# Designing an Antibody Interface on a HTH araC/xylS-Type Domain

The target is a HTH araC/xylS-type domain-containing protein from Bacilli, a member of a family best known for DNA-binding transcription regulators. The binder is an antibody Fv, a heavy-chain and a light-chain variable domain. Residues are numbered sequentially along each chain.

Target sequence: MNENDTKRLVNKTEDYIEQHLADPITLAELAANVHLSPFHFHRIFTQYSDETLKAFVTRFKLERAAIYFGISNGQVTD

Starting design: VH: QVQLQQSGAELVRPGTSVKVSCKASGYTFTDYTMQWIKQRPGQGLEWIGVIFLEFDAADYNANFKGKATLTADKSSSIVYMQLSSLTSDDSAVYFCARGSLLDPTYLAYWGQGTTLTVSS VL: DVVMTQTPLSLPVSLGDQASISCSSSQSLVSSKGDNLLHWYLQKPGQSPKLLIYKASNRASGVPDRFSGSGSGTYFTLKISRVEAEDLGVYFCSQGAFDQDTFGGGTKLEIK

This is the structural model for those sequences.
């Protein structure tokens, strides 16, 4: 998988996580979102990131929740 | 010290099913994957599939879909592989091997193997 | 459908010889990080496989420096500078770059 395809996969994964911040997220869901098997998705992800998929998802959710909490006093619709 | 202890040898009849176990110790069970590899006598290695223990997800080689099923008991740190509709082609040594979540492309720790003989 | 081809299938040697085993793949094994996702295992008689070399050239823990790996893309080589009795067995290459692992057919290193 080349860098452009990996970046595209990661962008779709981030979008999916952002749409599901309040929900548990499974590996199967992330893989299905990009039309890959769980193993293939996971291997591609590890070529992008130096942290585990779980750590990445957790950190991304917390960072986005902090943004929404910081904005919640001003009402944000997304 | 990482240890993968597999269940003992099995002698079974064609058309039956068998369940092979792999008990893990010396590490946090859910922080890794478990993979299974088949080796027929005098032949090479064939990847069967993987189970992701943290995510409860499994993936299989197309040749083993419908043949192999991977499950786990997290409380006992055991992974199971069930092989169904057994034939003589299923006679082999089966290995479990631990995979990394950070570097999932090679297998540094292997079980001792379980010999399965499907007798006619 | 990644095909891994090892040569030779059998490699008879005398102790102290140099040995060279080749592995080729039908597709490039270079990852987006630039790693070559090609690995080498040794299986001694009656034992499970043991990781020798990961990512083409990195020796696994406890592997003697007489083992070296090289190559990139689609062609890879494992070399043993001075074969010892404990090195005898079957060597397998493997790829971990795609949706499943595939292994080479093996090379039996044996005494002449």
């Amino acid at each position: 998988m080349n860098e452009n395809d990996t970046k595209r996969l990661v962008n779709k994964t981030e979008d999916y996580i952002e749409q599901h911040l309040a929900d548990p997220i499974t590996l199967a869901e992330l893989a299905a979102n990009v039309h890959l098997s769980p193993f293939h998705f996971h291997r591609i992800f590890t070529q992008y990131s130096d942290e585990t998929l779980k750590a990445f998802v957790t950190r991304f959710k917390l960072e986005r929740a902090a943004i929404y909490f910081g904005i919640s006093n001003g009402q944000v619709t997304d | 010290q990482v240890q993968l202890q597999q269940s003992g040898a099995e002698l079974v009849r064609p058309g039956t099913s068998v369940k092979v176990s792999c008990k893990a110790s010396g590490y946090t069970f859910t922080d890794y994957t478990m993979q299974w590899i088949k080796q027929r006598p005098g032949q090479g290695l064939e990847w069967i599939g993987v189970i992701f223990l943290e995510f409860d997800a499994a993936d299989y080689n197309a040749n083993f879909k419908g043949k192999a099923t991977l499950t786990a008991d997290k409380s006992s740190s055991i992974v199971y592989m069930q092989l169904s509709s057994l034939t003589s082609d299923d006679s082999a040594v089966y290995f479990c091997a631990r995979g990394s979540l950070l570097d999932p492309t090679y297998l540094a720790y292997w079980g001792q193997g379980t010999t399965l003989t499907v007798s006619s | 459908d990644v095909v891994m081809t090892q040569t030779p299938l059998s490699l008879p040697v005398s102790l102290g010889d140099q040995a060279s085993i080749s592995c080729s793949s039908s597709q490039s094994l270079v990852s987006s990080k630039g790693d070559n996702l090609l690995h080498w295992y040794l299986q001694k008689p009656g034992q499970s496989p043991k990781l020798l070399i990961y990512k083409a050239s990195n020796r696994a823990s406890g592997v003697p420096d007489r083992f070296s790996g090289s190559g990139s893309g689609t062609y890879f080589t494992l070399k043993i500078s001075r074969v010892e009795a404990e090195d005898l067995g079957v060597y397998f290459c493997s790829q971990g770059a795609f949706d499943q692992d595939t292994f080479g057919g093996g090379t039996k290193l044996e005494i002449k």

The site poses a mixed chemical problem. Target F39 offers an aromatic surface, and L27 and L53 add greasy ones, yet K54 and R43 carry positive charge close by, and D50 and E51 carry negative charge. A binder must bury the first group while answering the charges of the others.

Both structures and outcomes here are computed: a structure prediction model's interface score, not a laboratory assay, decides whether a swap counts as stronger or weaker. Each round compares its swaps with the reference, the best design so far.

## Round 1: heavy-chain P104T

P104 sits in CDR-H3. Swapping it for threonine is predicted to leave binding about the same, so the reference stays as it was. The proline rests against target H42, R43 and T46, and its backbone hydrogen-bonds to R43. T104 keeps that backbone bond and adds another hydrogen bond to R43, but loses the packing. The new polar contact probably offsets the lost nonpolar one.

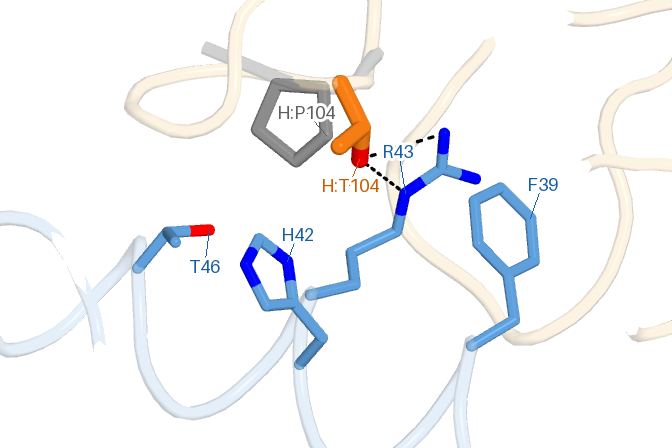
Heavy-chain P104T beside target F39, H42, R43 and T46, with the old side chain in gray, the new one in orange and the target's residues in blue. In every panel, a dashed line is a polar contact in that particular model; only those that persist from model to model count as bonds in the text.

## Round 2: light-chain D101N

This CDR-L3 swap is predicted to weaken binding, and the reference is kept. D101 forms a salt bridge with target R43. N101 is nearly the same size and still hydrogen-bonds to R43, but it is neutral. Losing the charge attraction is the likeliest cost.

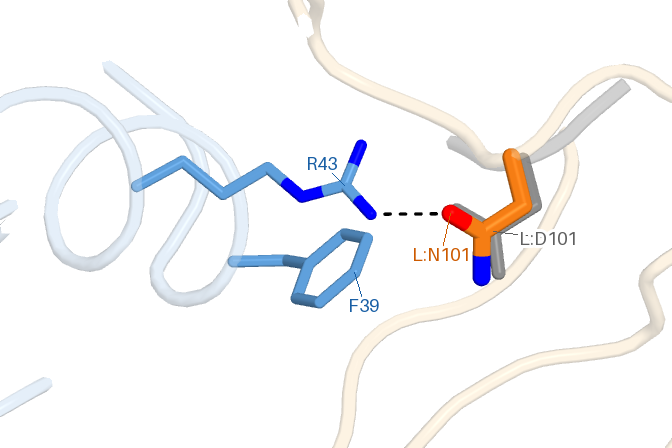
Light-chain D101N beside target F39 and R43.

## Round 3: heavy-chain A57G/L102E

Together, these swaps in CDR-H2 and CDR-H3 are predicted to weaken binding, so neither is carried forward. A57 makes only slight contact with target L27, while L102 lies against E51 and T52. In the new model neither G57 nor E102 is placed with confidence. A glutamate near D50 and E51 would bring like charges together, a plausible problem, but the round cannot divide the blame between the two swaps.

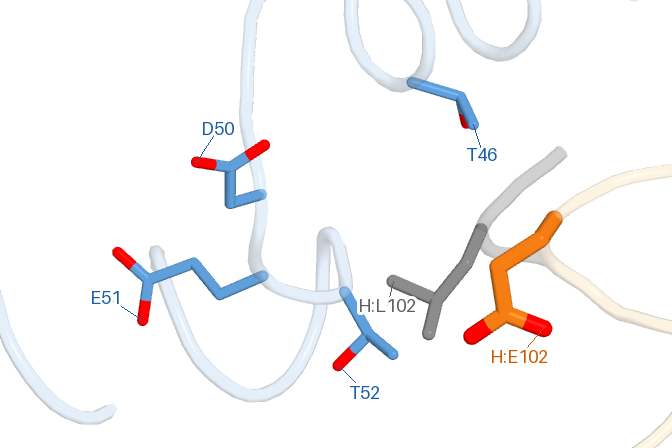
Heavy-chain L102E beside target T46, D50, E51 and T52.

## Round 4: light-chain S32Y

Enlarging this CDR-L1 side chain is predicted to make no real difference, and the reference stands. S32 touches only target E3; Y32 spreads over E3, T6, Q47 and Y48. The contacts don't explain why this larger footprint brings no predicted gain.

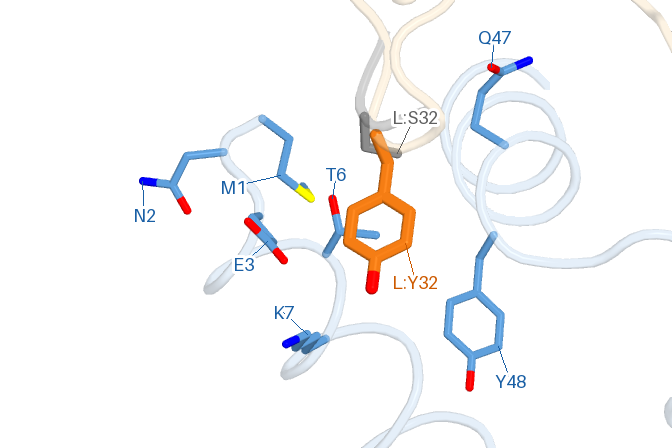
Light-chain S32Y beside target M1, N2, E3, T6, K7, Q47 and Y48.

## Round 5: heavy-chain F52Y

At this CDR-H2 position, tyrosine is predicted to bind about as well as phenylalanine, and the reference is unchanged. F52 covers target L27, P38, F39 and H42. Y52 gives up P38 but keeps the other three and adds a hydrogen bond to H42. The aromatic ring is retained, which may be why so little changes.

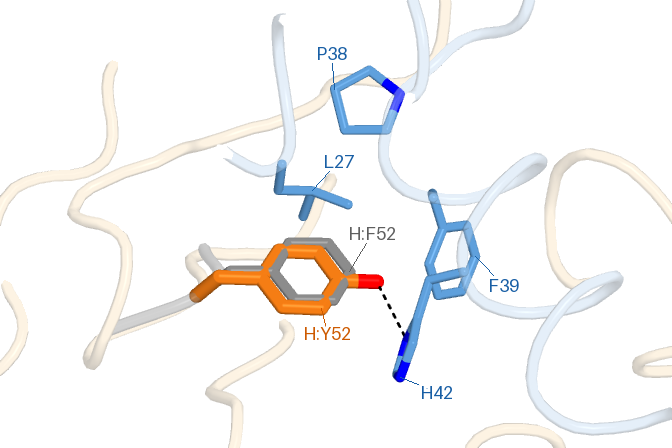
Heavy-chain F52Y beside target L27, P38, F39 and H42.

## Round 6: light-chain Q100E

This CDR-L3 swap is predicted to have almost no effect on binding, so the reference remains. Both Q100 and E100 make only glancing contact with target F39 and R43. A negative charge near an arginine sounds helpful, but from so slight a contact it probably contributes little.

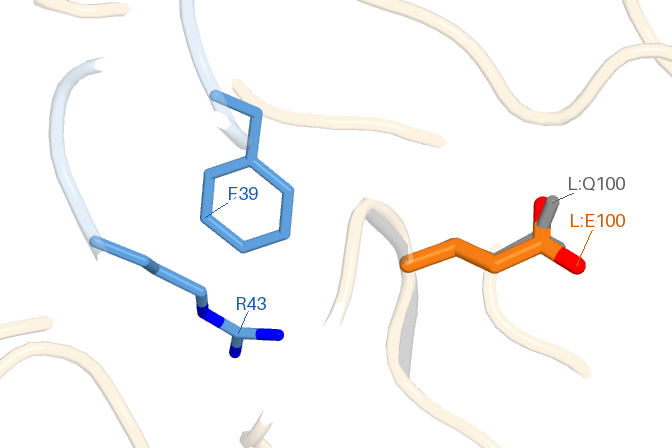
Light-chain Q100E beside target F39 and R43.

## Round 7: light-chain A97M

Another CDR-L3 swap, this one is predicted to strengthen binding, and M97 enters the reference. A97 just reaches target R43. M97 makes light contacts with M1, H40, R43 and Q47. A longer, nonpolar side chain can touch more of the surface, which probably helps, though each contact is slight.

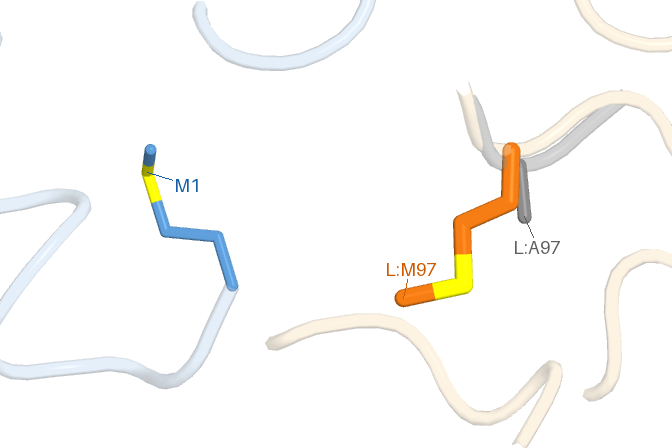
Light-chain A97M beside target M1.

## Round 8: heavy-chain P104T

The swap from round 1 is now tried beside M97, and this time it is predicted to weaken binding. P104 stays. As before, T104 gains a hydrogen bond to target R43 and gives up the proline's packing on H42, R43 and T46. Heavy-chain F52 also loses its contact with P38, while light-chain K33, L37 and M97 gain contacts with Y48 or Q47. These changes don't clearly explain why the same swap now costs more; they do show that a swap's effect can depend on its background.

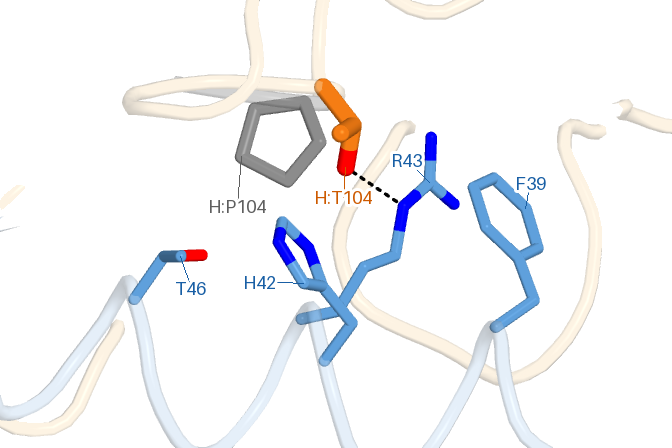
Heavy-chain P104T, on the design carrying M97, beside target F39, H42, R43 and T46.

## Round 9: heavy-chain D59N

In CDR-H2, this swap is predicted to weaken binding severely, and D59 is retained. Its side chain hydrogen-bonds to target S37 and to the backbone of F39, and it also lies against P38 and F39. N59 has no reliable placement in the model. Asparagine is similar in size and can also hydrogen-bond, so the lost negative charge is the plainest suspect, though no salt bridge is seen here to confirm it.

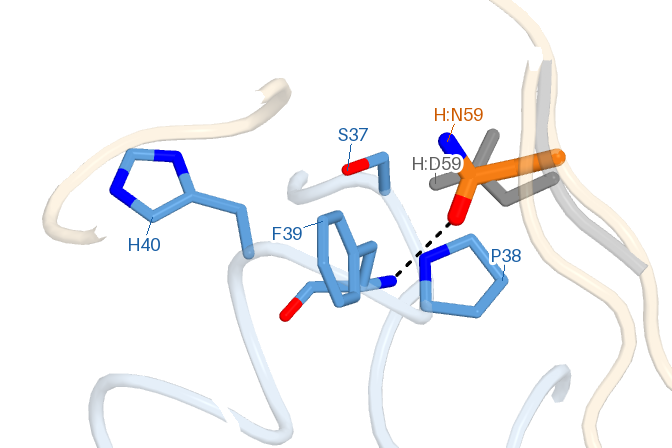
Heavy-chain D59N beside target S37, P38, F39 and H40.

## Round 10: heavy-chain F52L/light-chain D99G

This pair, in CDR-H2 and CDR-L3, is predicted to leave binding about where it was, and the reference keeps F52 and D99. L52 still covers target F39 and H42 but loses L27 and P38. D99 rests on H40, whereas G99 only grazes S37, F39 and H40. Leucine remains sizeable and greasy, which may preserve enough of the contact, but with two swaps at once, one effect could be hiding another.

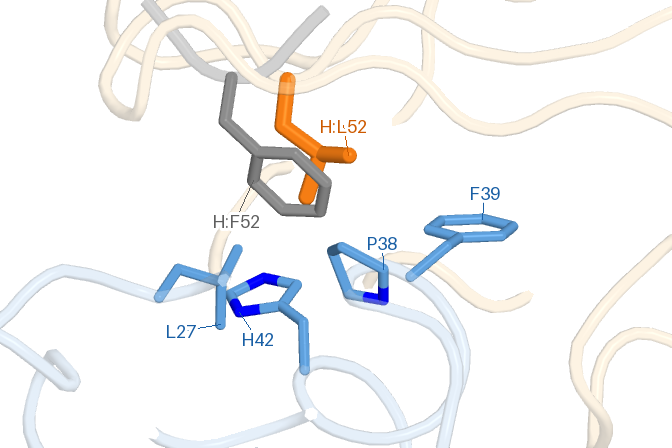
Heavy-chain F52L beside target L27, P38, F39 and H42.

## Round 11: heavy-chain T33S

Removing one methyl group in CDR-H1 is predicted to weaken binding, so T33 stays. Neither T33 nor S33 has a steady contact with the target, so any effect must be indirect. Nearby, the L101 backbone loses its hydrogen bond to target H42, while L101 gains contact with T52 and light-chain K33 with Y48. These mixed shifts leave the cause uncertain.

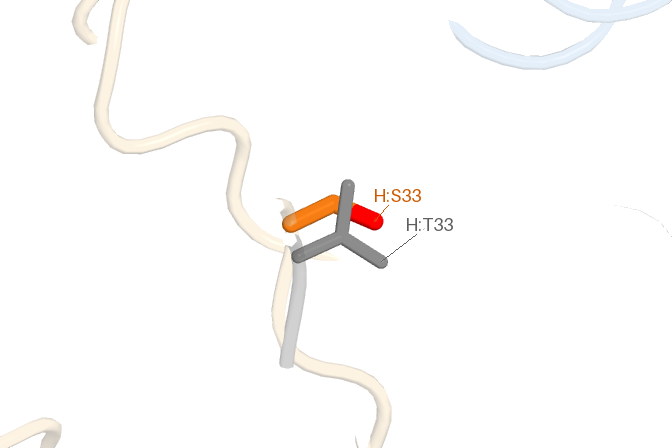
Heavy-chain T33S, with no target residue close enough to be drawn.

## Round 12: heavy-chain F52V

Valine at this position is predicted to weaken binding drastically, and F52 is kept. The phenylalanine spans target L27, P38, F39 and H42; V52 cannot be placed confidently at all. Valine is shorter than phenylalanine, tyrosine or leucine, and probably too small to fill the same space.

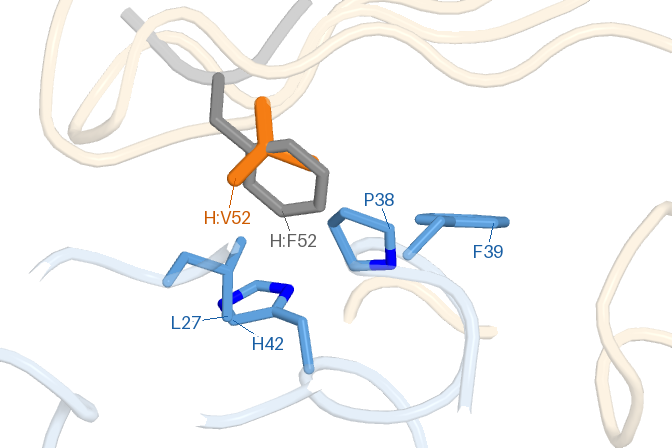
Heavy-chain F52V beside target L27, P38, F39 and H42.

## Round 13: heavy-chain E54D

Shortening this CDR-H2 acid is predicted to strengthen binding, and D54 joins M97 in the reference. Both E54 and D54 lie against target K54, and both carry the negative charge that suits a lysine. Elsewhere, A57 now settles on L27 and the light-chain Q100 backbone hydrogen-bonds to R43, while K33 loses its salt bridge with D50. The shorter side chain may let the loop sit better, but that is only an inference. The L101 backbone bond to H42 disappears here too, so its loss in round 11 need not have been decisive.

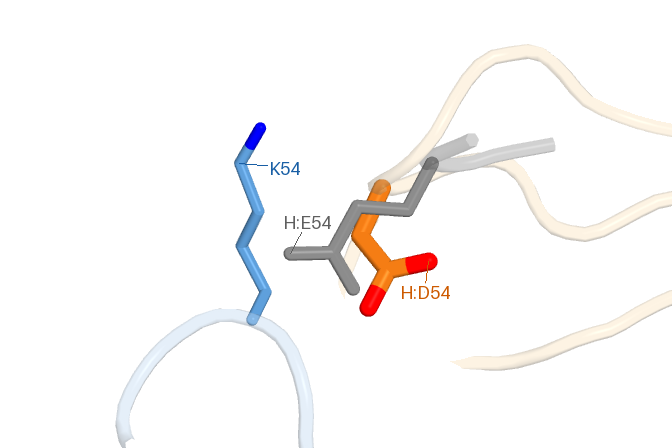
Heavy-chain E54D beside target K54.

## Round 14: heavy-chain F55W/G99A

These swaps in CDR-H2 and CDR-H3 are together predicted to strengthen binding, and both are carried forward. F55 covers target L27, L53 and K54. W55 covers those and also T26, L30 and V57. Residue 99 has no steady target contact before or after. The larger aromatic surface is the likelier source of the gain, but G99A has not been tested alone.

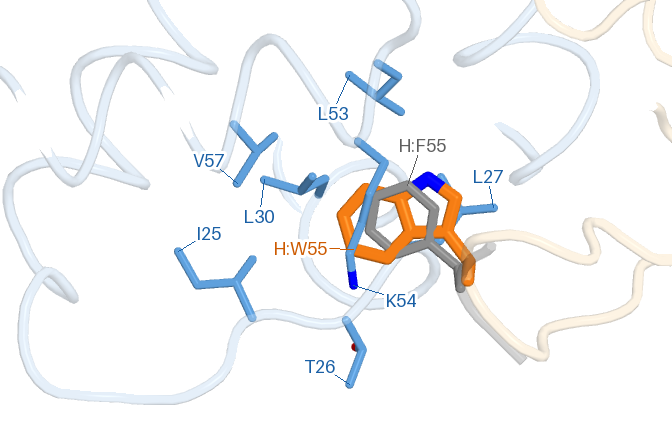
Heavy-chain F55W beside target I25, T26, L27, L30, L53, K54 and V57.

## Round 15: heavy-chain W55F/light-chain M97S

This pair is predicted to weaken binding, so W55 and M97 both remain. F55 still meets target T26, L27, L53 and K54 but loses L30 and V57. S97 keeps slight contact with H40 and R43 but no longer reaches M1. Both swaps shrink a nonpolar side chain, a reasonable explanation for the loss, although their shares cannot be separated.

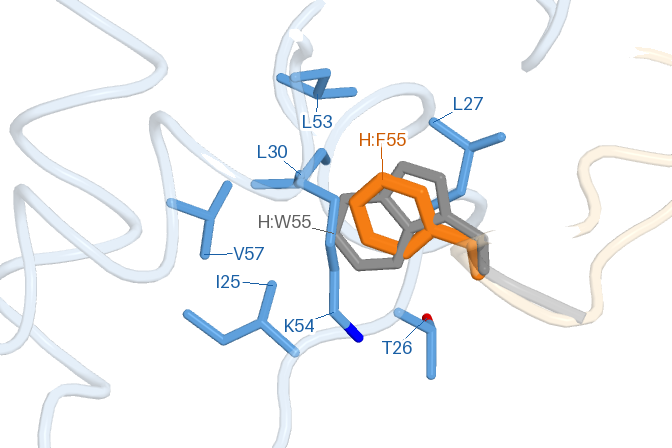
Heavy-chain W55F beside target I25, T26, L27, L30, L53, K54 and V57.

## The final design

The best design is the reference left by round 14. It carries light-chain A97M and heavy-chain E54D, F55W and G99A, and is predicted to bind far more strongly than the starting design.

Final design: VH: QVQLQQSGAELVRPGTSVKVSCKASGYTFTDYTMQWIKQRPGQGLEWIGVIFLDWDAADYNANFKGKATLTADKSSSIVYMQLSSLTSDDSAVYFCARASLLDPTYLAYWGQGTTLTVSS VL: DVVMTQTPLSLPVSLGDQASISCSSSQSLVSSKGDNLLHWYLQKPGQSPKLLIYKASNRASGVPDRFSGSGSGTYFTLKISRVEAEDLGVYFCSQGMFDQDTFGGGTKLEIK

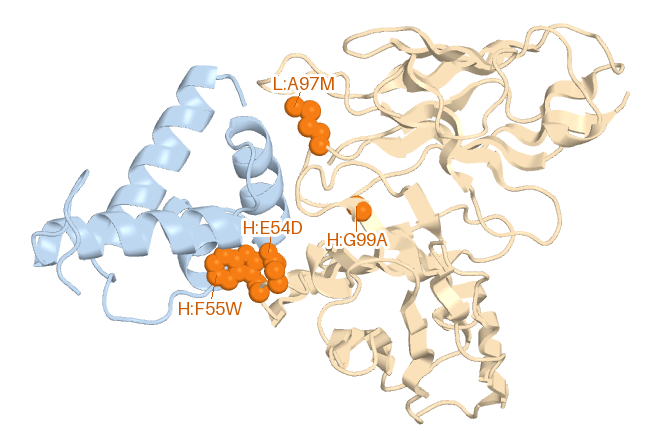
The whole final complex, with the target in pale blue, the binder in pale orange and the side chains that differ from the start as orange spheres.

## What this target wants from a binder

The predictions favor a heavy-chain CDR-H2 that carries much of the interface. Position 55 appears to want a broad aromatic, with tryptophan ahead of phenylalanine, though both comparisons included a second swap. Position 52 needs a sizeable nonpolar or aromatic side chain to cover target F39 and H42: phenylalanine and tyrosine score alike, leucine was tolerated alongside another swap, and valine is best avoided. Position 54 favors a short acid facing target K54, and position 59 should stay aspartate.

Target R43 is the other anchor. Light-chain D101 should keep its charge there, and heavy-chain P104 is the safer choice, since threonine is neutral in one background and harmful in another. Light-chain position 97 favors a long nonpolar side chain. Light-chain positions 32 and 100 tolerate the changes tried, so they offer little predicted leverage. An acid at heavy-chain 102, near target D50 and E51, deserves caution, though it was tested only with A57G.